The starting design is a 112-residue nanobody modelled against an Rrf2 family transcriptional regulator from Ktedonobacterales. However plausible they look, the structures and binding effects here are all computed, not measured.

The target sequence is MDSHLLANTGWFRIAVQSLVLLAETDGLCKSATIAQELKAHATFLRRVMVSLVQAQIVEAREGRDGGYRLARPPESITLADVYRATRGVCQVEGSASRDISSNARVQQAFSEITCEIEHSFLALLERYTIASLMEKTPNPLNMN

The starting design is EVQLVESGGGLVQAGGSLRLSCVASGIDIGGFSVAWYRQPPGNERDWVATINAVGTFYADSVKGRFTVSRDNAKNTLYLQMNSLEPEDTATYYCWDFYAIIWGQGTLVTVSS

The predicted pose of the binder on its target:
Amino acid sequence: MDSHLLANTGWFRIAVQSLVLLAETDGLCKSATIAQELKAHATFLRRVMVSLVQAQIVEAREGRDGGYRLARPPESITLADVYRATRGVCQVEGSASRDISSNARVQQAFSEITCEIEHSFLALLERYTIASLMEKTPNPLNMN
Amino acid sequence: EVQLVESGGGLVQAGGSLRLSCVASGIDIGGFSVAWYRQPPGNERDWVATINAVGTFYADSVKGRFTVSRDNAKNTLYLQMNSLEPEDTATYYCWDFYAIIWGQGTLVTVSS
């Protein structure tokens, strides 16, 4: 099951799961607790959390009573925000070069197609939030 | 080059109104989350409002008084601030979740 595709999505998956956990937690949550709950390596989890802090999705507090919490309500955090925070986005090559080699033309066309696919993927992710995931997977302890 | 430039800040009396603008260049703000944050003097930067494809969202302290909007044709994010209070005094920043950048900030001072 482990592949480059799985490795590329691992940051996004762990980020989304971390944010759902934070949304269900009152107050700050320590990175060790998050790593334990998600069965993730602590070093990897910290790197994910750094990316989320840099993207203004998560707040970090330092000190012995420190930890993480959401920086804003889960209904305001789209999956596109999270994806962008955990991955670089493609850029369309600077020009439609008049490169005469057929290999260069194919490489440029393939790069353009894959970038279009990534932008379409982001556009779909814009419609879902951390809150919408929580609605689709209600916590049994919170059901009324 | 990607830039966000805030404007519209200034000195205003309590109860007054201001409209802030954030003009983006090098990036289209129409598709992804964009937000307003503020940093009161001597304090940390706090979230104020977000607009994205799902809707508009506000911190409890500004609900009903502030309205976030965007004009995709002008590539501009707005914050309409009504019923201003001295507690609203801060430097206001726009933030783009796609480009992962801040604007330079615009100062709002609300006097009693």

Numbering runs sequentially along each chain, without an antibody scheme. In the binder's CDR1 loop, Phe32 rests on target Ala80, Leu122 and Glu126, and Ser33 hydrogen-bonds to target Asp81. In CDR2, Asn52 bonds to the backbone of target Ser76, and Phe57 lies against target Glu75 and Ser76. CDR3 covers target Ala55, Gln56, Arg72, Asp81 and Arg84, while framework Glu44 forms a salt bridge with target Arg61. Every edit is made to the best binder so far, called the reference.

Would skipping the design with phenylalanine 57 to tyrosine and isoleucine 100 to glutamine mean missing a better binder?

No, predicted binding falls sharply. In the reference, Phe57 meets target Glu75 and Ser76, and Ile100 meets target Ala55 and Arg84. Both edits add polarity, but the design cannot be placed reliably, so its contacts offer no explanation.

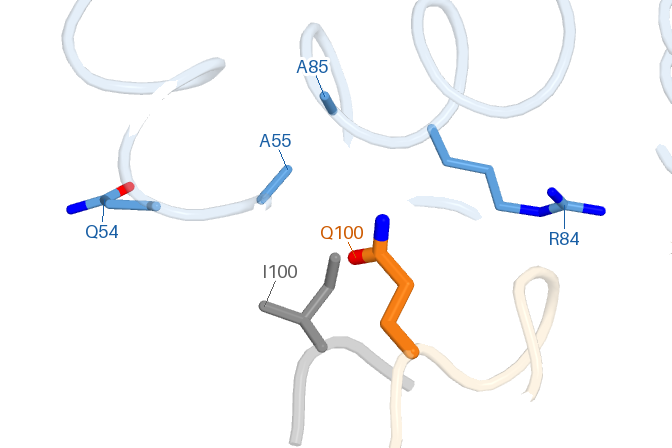
Isoleucine 100 to glutamine, with the old side chain in gray, the new in orange, and target Gln54, Ala55, Arg84 and Ala85 in blue. Here and below, any dashes link polar atoms that lie close in one sampled model; some don't hold up in repeat predictions, and the text doesn't count them.

Is the predicted effect of valine 54 to threonine with phenylalanine 57 to threonine positive, negative or null?

Strongly negative, with no dependable pose. Binder Val54, which sits against target Thr129, trades a methyl for a hydroxyl, and position 57 loses its ring. Reduced nonpolar packing is a plausible cause.

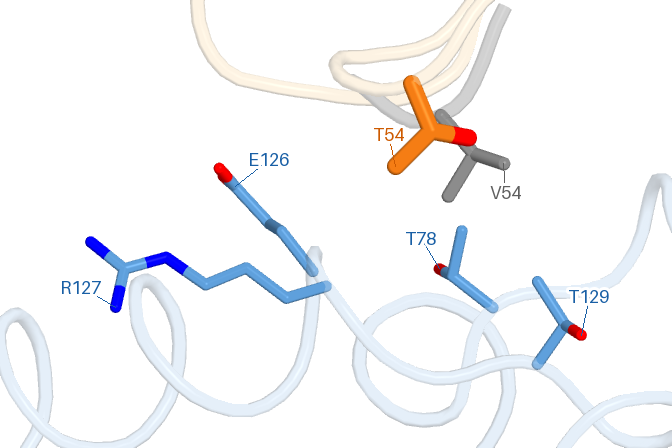
Valine 54 to threonine, laid onto the reference pose beside target Thr78, Glu126, Arg127 and Thr129.

Are glycine 31 to lysine and phenylalanine 97 to methionine predicted to strengthen or weaken binding?

To strengthen it, and this design becomes the reference. Binder Phe97 lies against target Gln56, Arg72 and Asp81, whereas Met97 reaches target Ala55, Asp81, Arg84 and Ala85. A flexible chain may fit this helical surface better than a rigid ring. Binder Lys31, like the glycine, only grazes target Glu126, though its opposite charge could help.

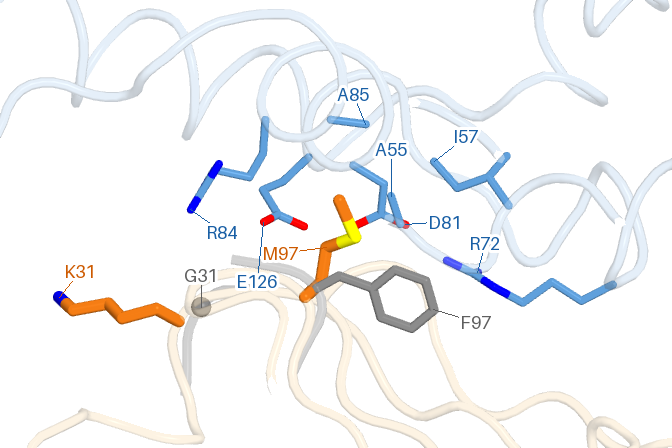
Phenylalanine 97 to methionine and glycine 31 to lysine, with target Ala55, Arg72, Asp81, Arg84, Ala85 and Glu126.

Which better describes the design with threonine 50 to isoleucine and isoleucine 100 to glutamine, stronger than the reference or weaker?

Stronger, by prediction, and both edits carry forward. Binder Thr50 only brushes target Arg72 and Ser76, while the more hydrophobic Ile50 settles against that arginine. Binder Gln100 keeps the contact with target Arg84 and adds Ala55, and binder Tyr98 gains packing on target Arg84 and a hydrogen bond to target His119. Since glutamine is acceptable here, Tyr57 looks the likelier cause of the earlier decline.

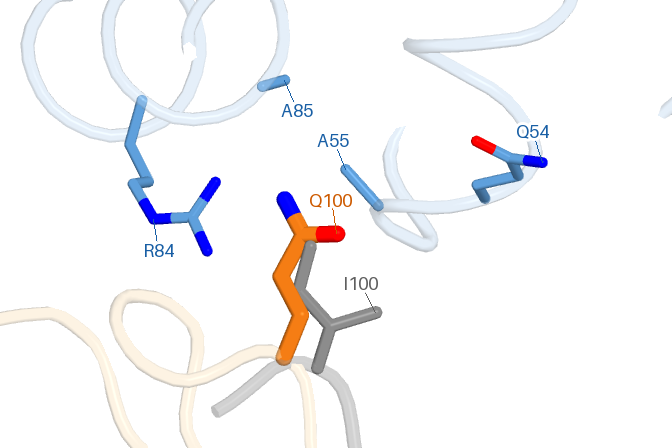
Isoleucine 100 to glutamine, beside target Gln54, Ala55, Arg84 and Ala85.

Weaker or stronger: the binder with alanine 53 to tyrosine and glutamine 100 to tryptophan?

Much weaker, as modelled. Tyr53 extends from target Glu126 to Arg127, and Trp100 adds target Ala85. However, binder Trp95 loses target Ala55 and Gln56, and binder Tyr98 stops packing against target Arg84. The added bulk may displace the CDR3 loop.

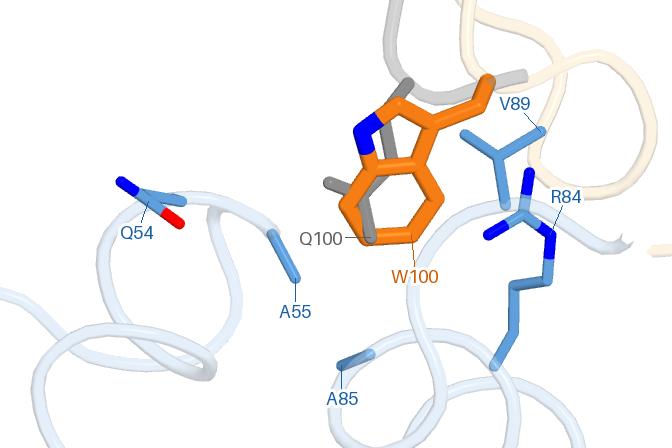
Glutamine 100 to tryptophan, beside target Ala55, Arg84, Ala85 and Val89.

Does aspartate 28 to serine with lysine 31 to glycine count as affinity-enhancing, affinity-reducing or neutral?

Affinity-reducing, in the prediction. Neither residue at binder position 28 steadily touches the target, and Gly31 retains only a glancing contact with target Glu126. Elsewhere, the bond from binder Tyr98 to target His119 disappears, along with some packing by binder Phe32 and Gln100. Lysine may matter more than its faint contacts suggest.

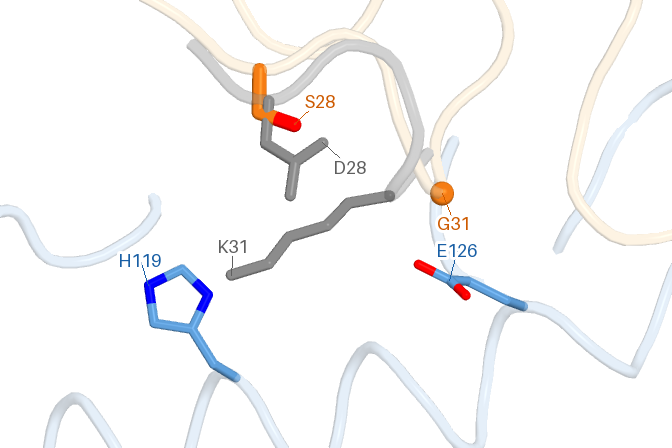
Lysine 31 to glycine and aspartate 28 to serine, with target His119 and Glu126.

Would a panel without the design combining serine 33 to tyrosine and phenylalanine 57 to valine miss a better binder?

No, expected binding is far weaker, and no reliable pose emerges. Tyrosine may be too large where binder Ser33 bonds to target Asp81, and valine may cover target Glu75 and Ser76 less well than a ring.

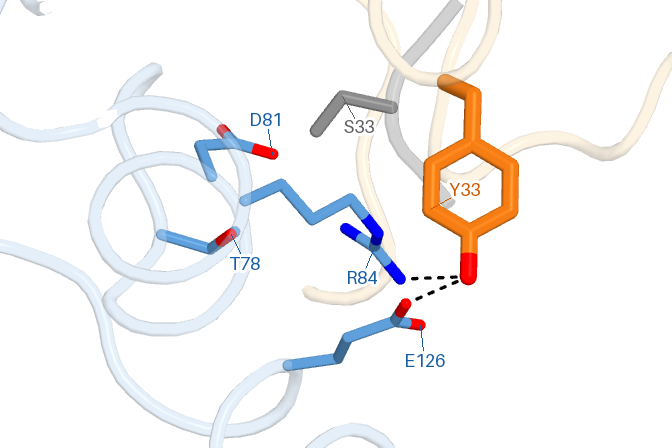
Serine 33 to tyrosine, beside target Thr78, Asp81, Arg84 and Glu126.

Do alanine 53 to tyrosine and tryptophan 95 to leucine have a positive, negative or null effect on computed affinity?

A negative one. Tyr53 again reaches target Glu126 and Arg127. Where Trp95 covers target Ala55 and Gln56, the smaller Leu95 only skims the glutamine, and binder Met97 shifts from target Ala55, Asp81 and Ala85 to Arg72. The tryptophan may help seat CDR3, although Tyr53 could share the blame.

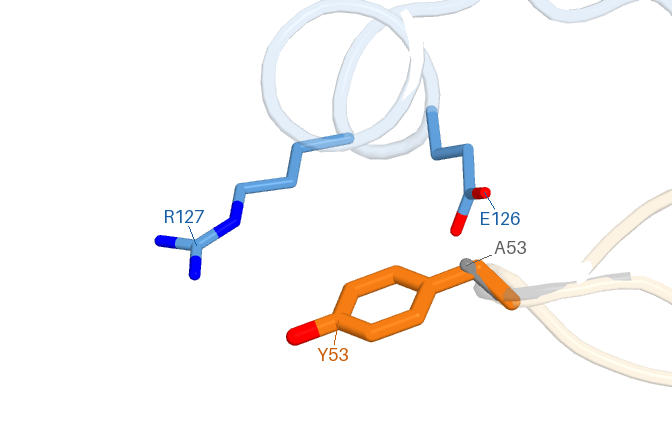
Alanine 53 to tyrosine, beside target Glu126 and Arg127.

Is the design with lysine 31 to arginine and tyrosine 98 to methionine predicted to bind more strongly or more weakly?

More strongly, and it becomes the reference. Lys31 merely brushes target His119 and Glu126, but Arg31 hydrogen-bonds to the first, forms a salt bridge with the second and lies against target Leu122. Arginine's reach and broad charged tip probably allow this. Met98 gives up the tyrosine's contacts with target His119 and its packing on target Arg84, yet keeps the backbone bond to that arginine and the contact with target Val89. Binder Ser33 also gains a backbone bond to target Asp81. Either edit, or both, could account for the gain.

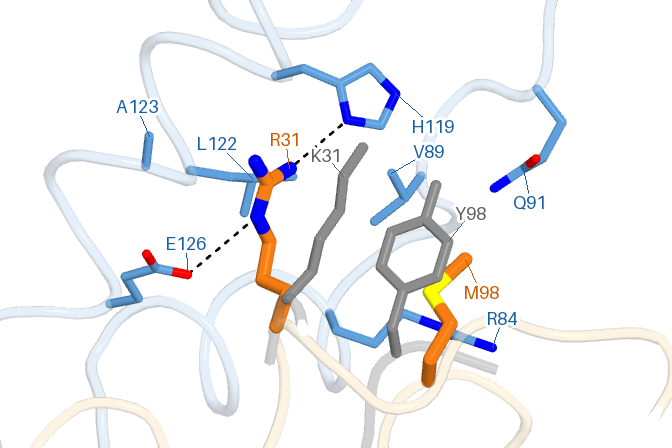
Tyrosine 98 to methionine and lysine 31 to arginine, with target Arg84, Val89, His119, Leu122 and Glu126.

Is the design with phenylalanine 32 to leucine and phenylalanine 57 to leucine better described as a stronger binder or a weaker one?

A far weaker one, by prediction, with no trustworthy placement. In the reference, Phe32 fits against target Ala80, Arg84 and Leu122, and Phe57 against target Glu75 and Ser76. Leucine is also hydrophobic, so ring size or shape probably matters at one or both sites.

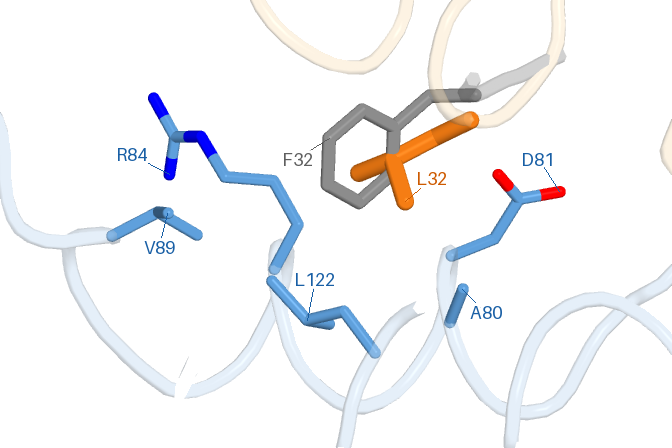
Phenylalanine 32 to leucine, laid onto the reference pose beside target Ala80, Arg84 and Leu122.

Weaker or stronger: the binder with arginine 31 to leucine and valine 54 to isoleucine?

Predicted to be weaker. Leucine's side chain cannot reproduce the arginine's bonds to target His119 and Glu126, and it also loses target Leu122. Binder Ile54 keeps target Arg127 and Thr129 but loses Thr78. The missing polar bonds seem the likelier cause.

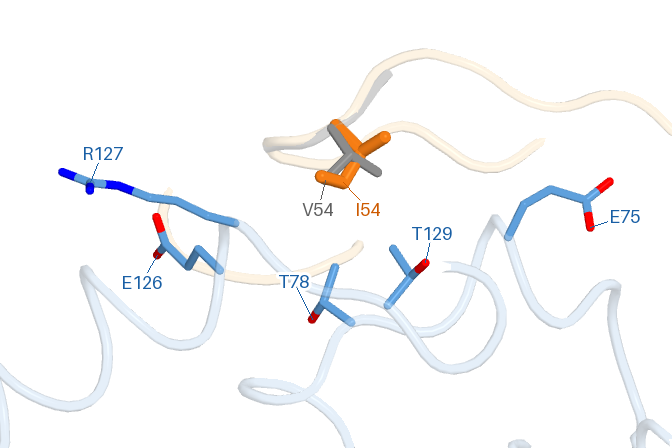
Valine 54 to isoleucine, beside target Thr78, Arg127 and Thr129.

Which category fits serine 33 to aspartate with isoleucine 50 to valine: affinity-enhancing, affinity-reducing or neutral?

Strongly affinity-reducing, as computed, and the pose is uncertain. Aspartate would put a negative charge where binder Ser33 bonds to the negative target Asp81, so repulsion is plausible. Valine also shortens the side chain that leans on target Arg72.

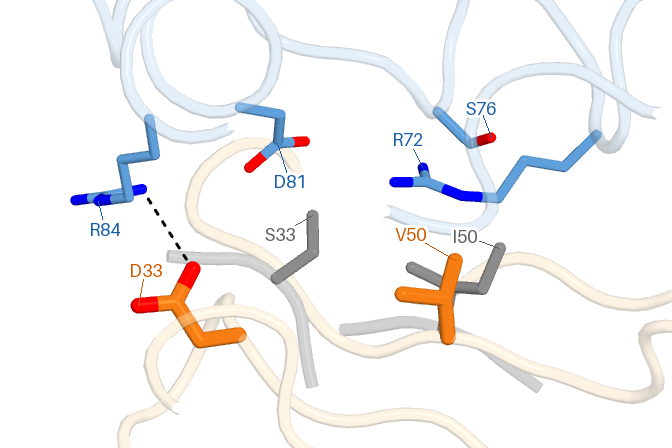
Serine 33 to aspartate and isoleucine 50 to valine, with target Arg72, Ser76, Asp81 and Arg84.

Would passing over valine 54 to tyrosine with phenylalanine 57 to leucine mean overlooking a better binder?

No, modelled binding drops steeply, leaving no credible pose. Tyrosine may crowd the space that binder Val54 fills among target Thr78, Arg127 and Thr129, and the ring over target Glu75 and Ser76 is again absent.

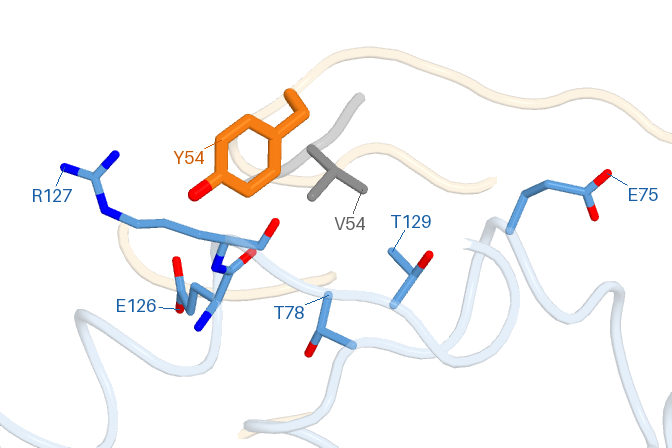
Valine 54 to tyrosine, beside target Glu75, Thr78, Arg127 and Thr129.

Is the expected effect of asparagine 52 to leucine with valine 54 to leucine positive, negative or null?

Negative, by a wide margin. Leu52 touches target Ser76 and Thr78 but lacks the asparagine's hydrogen bond to the target backbone. Leu54 keeps target Arg127 while losing Thr78 and Thr129. Binder Arg31 also loses its hold on target His119, Leu122 and Glu126, suggesting that a poor CDR2 fit spreads to CDR1.

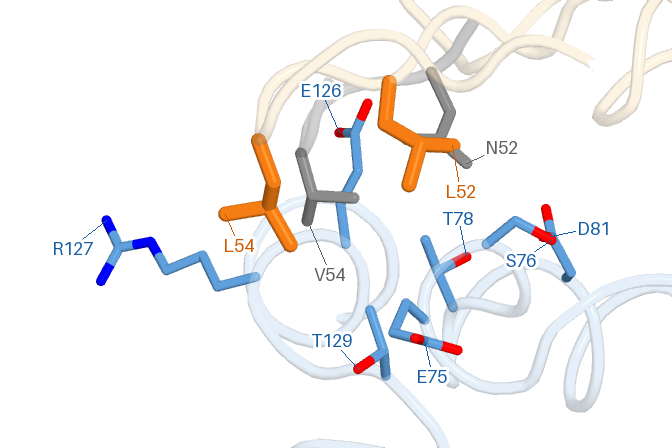
Valine 54 to leucine and asparagine 52 to leucine, with target Ser76, Thr78, Arg127 and Thr129.

Are arginine 31 to lysine and glutamine 100 to tyrosine predicted to strengthen or weaken binding?

To weaken it. Tyr100 meets target Ala55 and Arg84 as glutamine does, but Lys31 loses the arginine's bonds and only grazes target Glu126. Binder Ser33 loses its backbone bond to target Asp81, and binder Met98 leaves target Val89. Positive charge alone seems not to replace arginine, though Tyr100 may contribute.

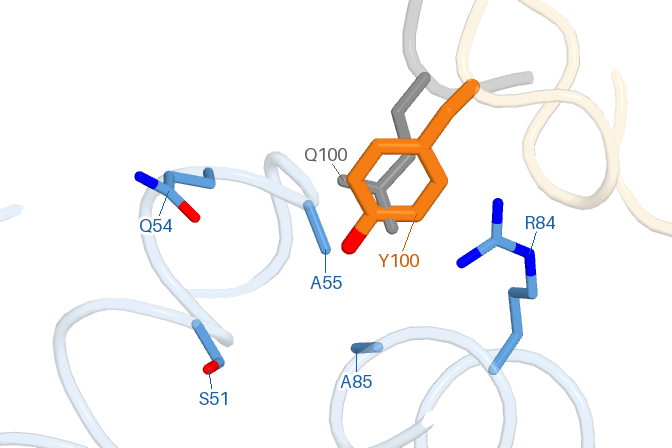
Glutamine 100 to tyrosine, beside target Gln54, Ala55, Arg84 and Ala85.

Compared with the reference, do phenylalanine 32 to tyrosine and isoleucine 50 to leucine make a stronger binder or a weaker one?

A much weaker one in the prediction, with no settled pose. The new hydroxyl may be unwelcome where binder Phe32 meets target Ala80 and Leu122, or leucine's different branching may fit poorly against target Arg72.

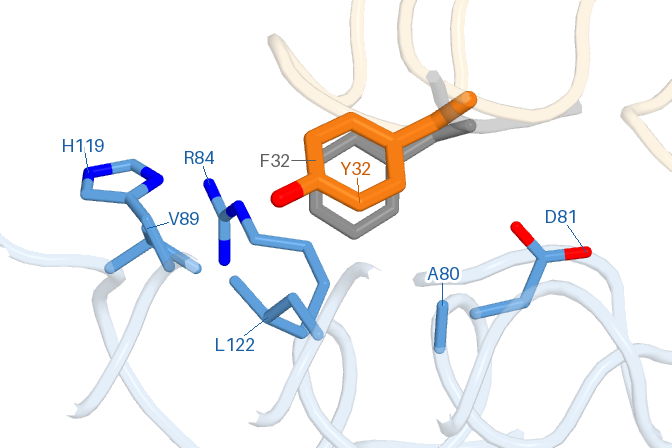
Phenylalanine 32 to tyrosine, laid onto the reference pose beside target Ala80, Arg84 and Leu122.

Weaker or stronger: the binder with serine 33 to glycine and phenylalanine 57 to tryptophan?

Weaker, as modelled. Trp57 preserves the packing on target Glu75 and Ser76, but Gly33 loses the bonds to target Asp81, and binder Arg31 loses its grip on target His119, Leu122 and Glu126. The serine may help anchor CDR1, although the larger ring could also shift the binder.

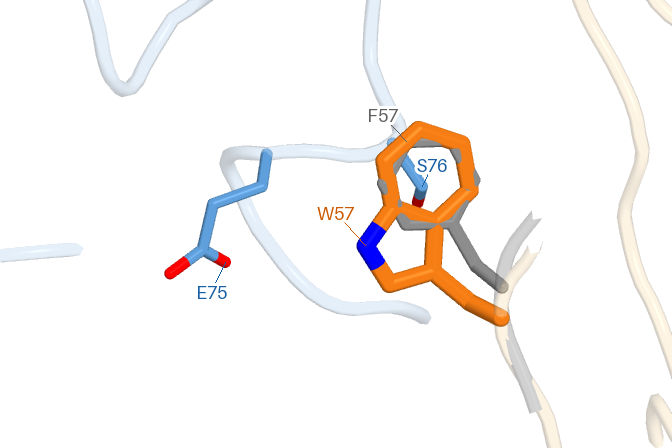
Phenylalanine 57 to tryptophan, beside target Glu75 and Ser76.

Which design comes out best overall?

The reference carrying Arg31, Ile50, Met97, Met98 and Gln100. It is predicted to bind far better than the starting design, and its interface is modelled with confidence.

Its sequence is EVQLVESGGGLVQAGGSLRLSCVASGIDIGRFSVAWYRQPPGNERDWVAIINAVGTFYADSVKGRFTVSRDNAKNTLYLQMNSLEPEDTATYYCWDMMAQIWGQGTLVTVSS

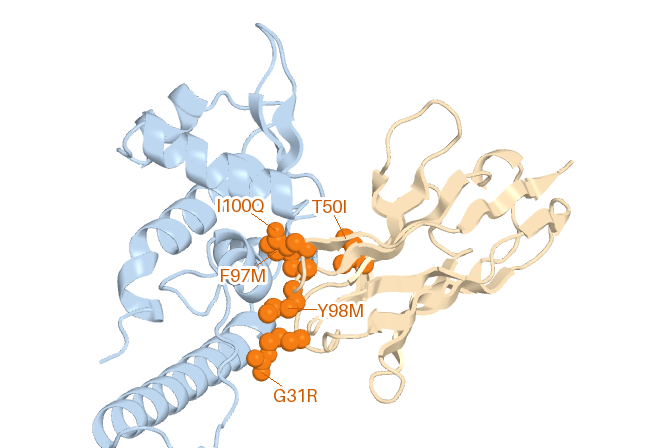
The whole final complex, with the target in pale blue, the binder in pale orange and the side chains that differ from the start as orange spheres.

What does this target want from a binder?

Because the edits come in pairs, preferences at single positions are inferences. In CDR1, the predictions favor arginine at 31 spanning target His119, Leu122 and Glu126, phenylalanine at 32 against target Ala80, Arg84 and Leu122, and a small hydrogen-bond donor, serine, at 33 for target Asp81. In CDR2, they favor isoleucine at 50 on target Arg72, asparagine at 52 for the backbone of target Ser76, compact residues at 53 and 54, and phenylalanine at 57 over target Glu75 and Ser76. In CDR3, they favor tryptophan at 95 on target Ala55 and Gln56, with flexible methionines at 97 and 98 and glutamine at 100 around target Arg84.

The predictions disfavor negative charge or bulk facing target Asp81, large aromatics at binder positions 53, 54 and 100, replacing either phenylalanine at 32 or 57, and giving up the polar bonds at 31, 33 and 52.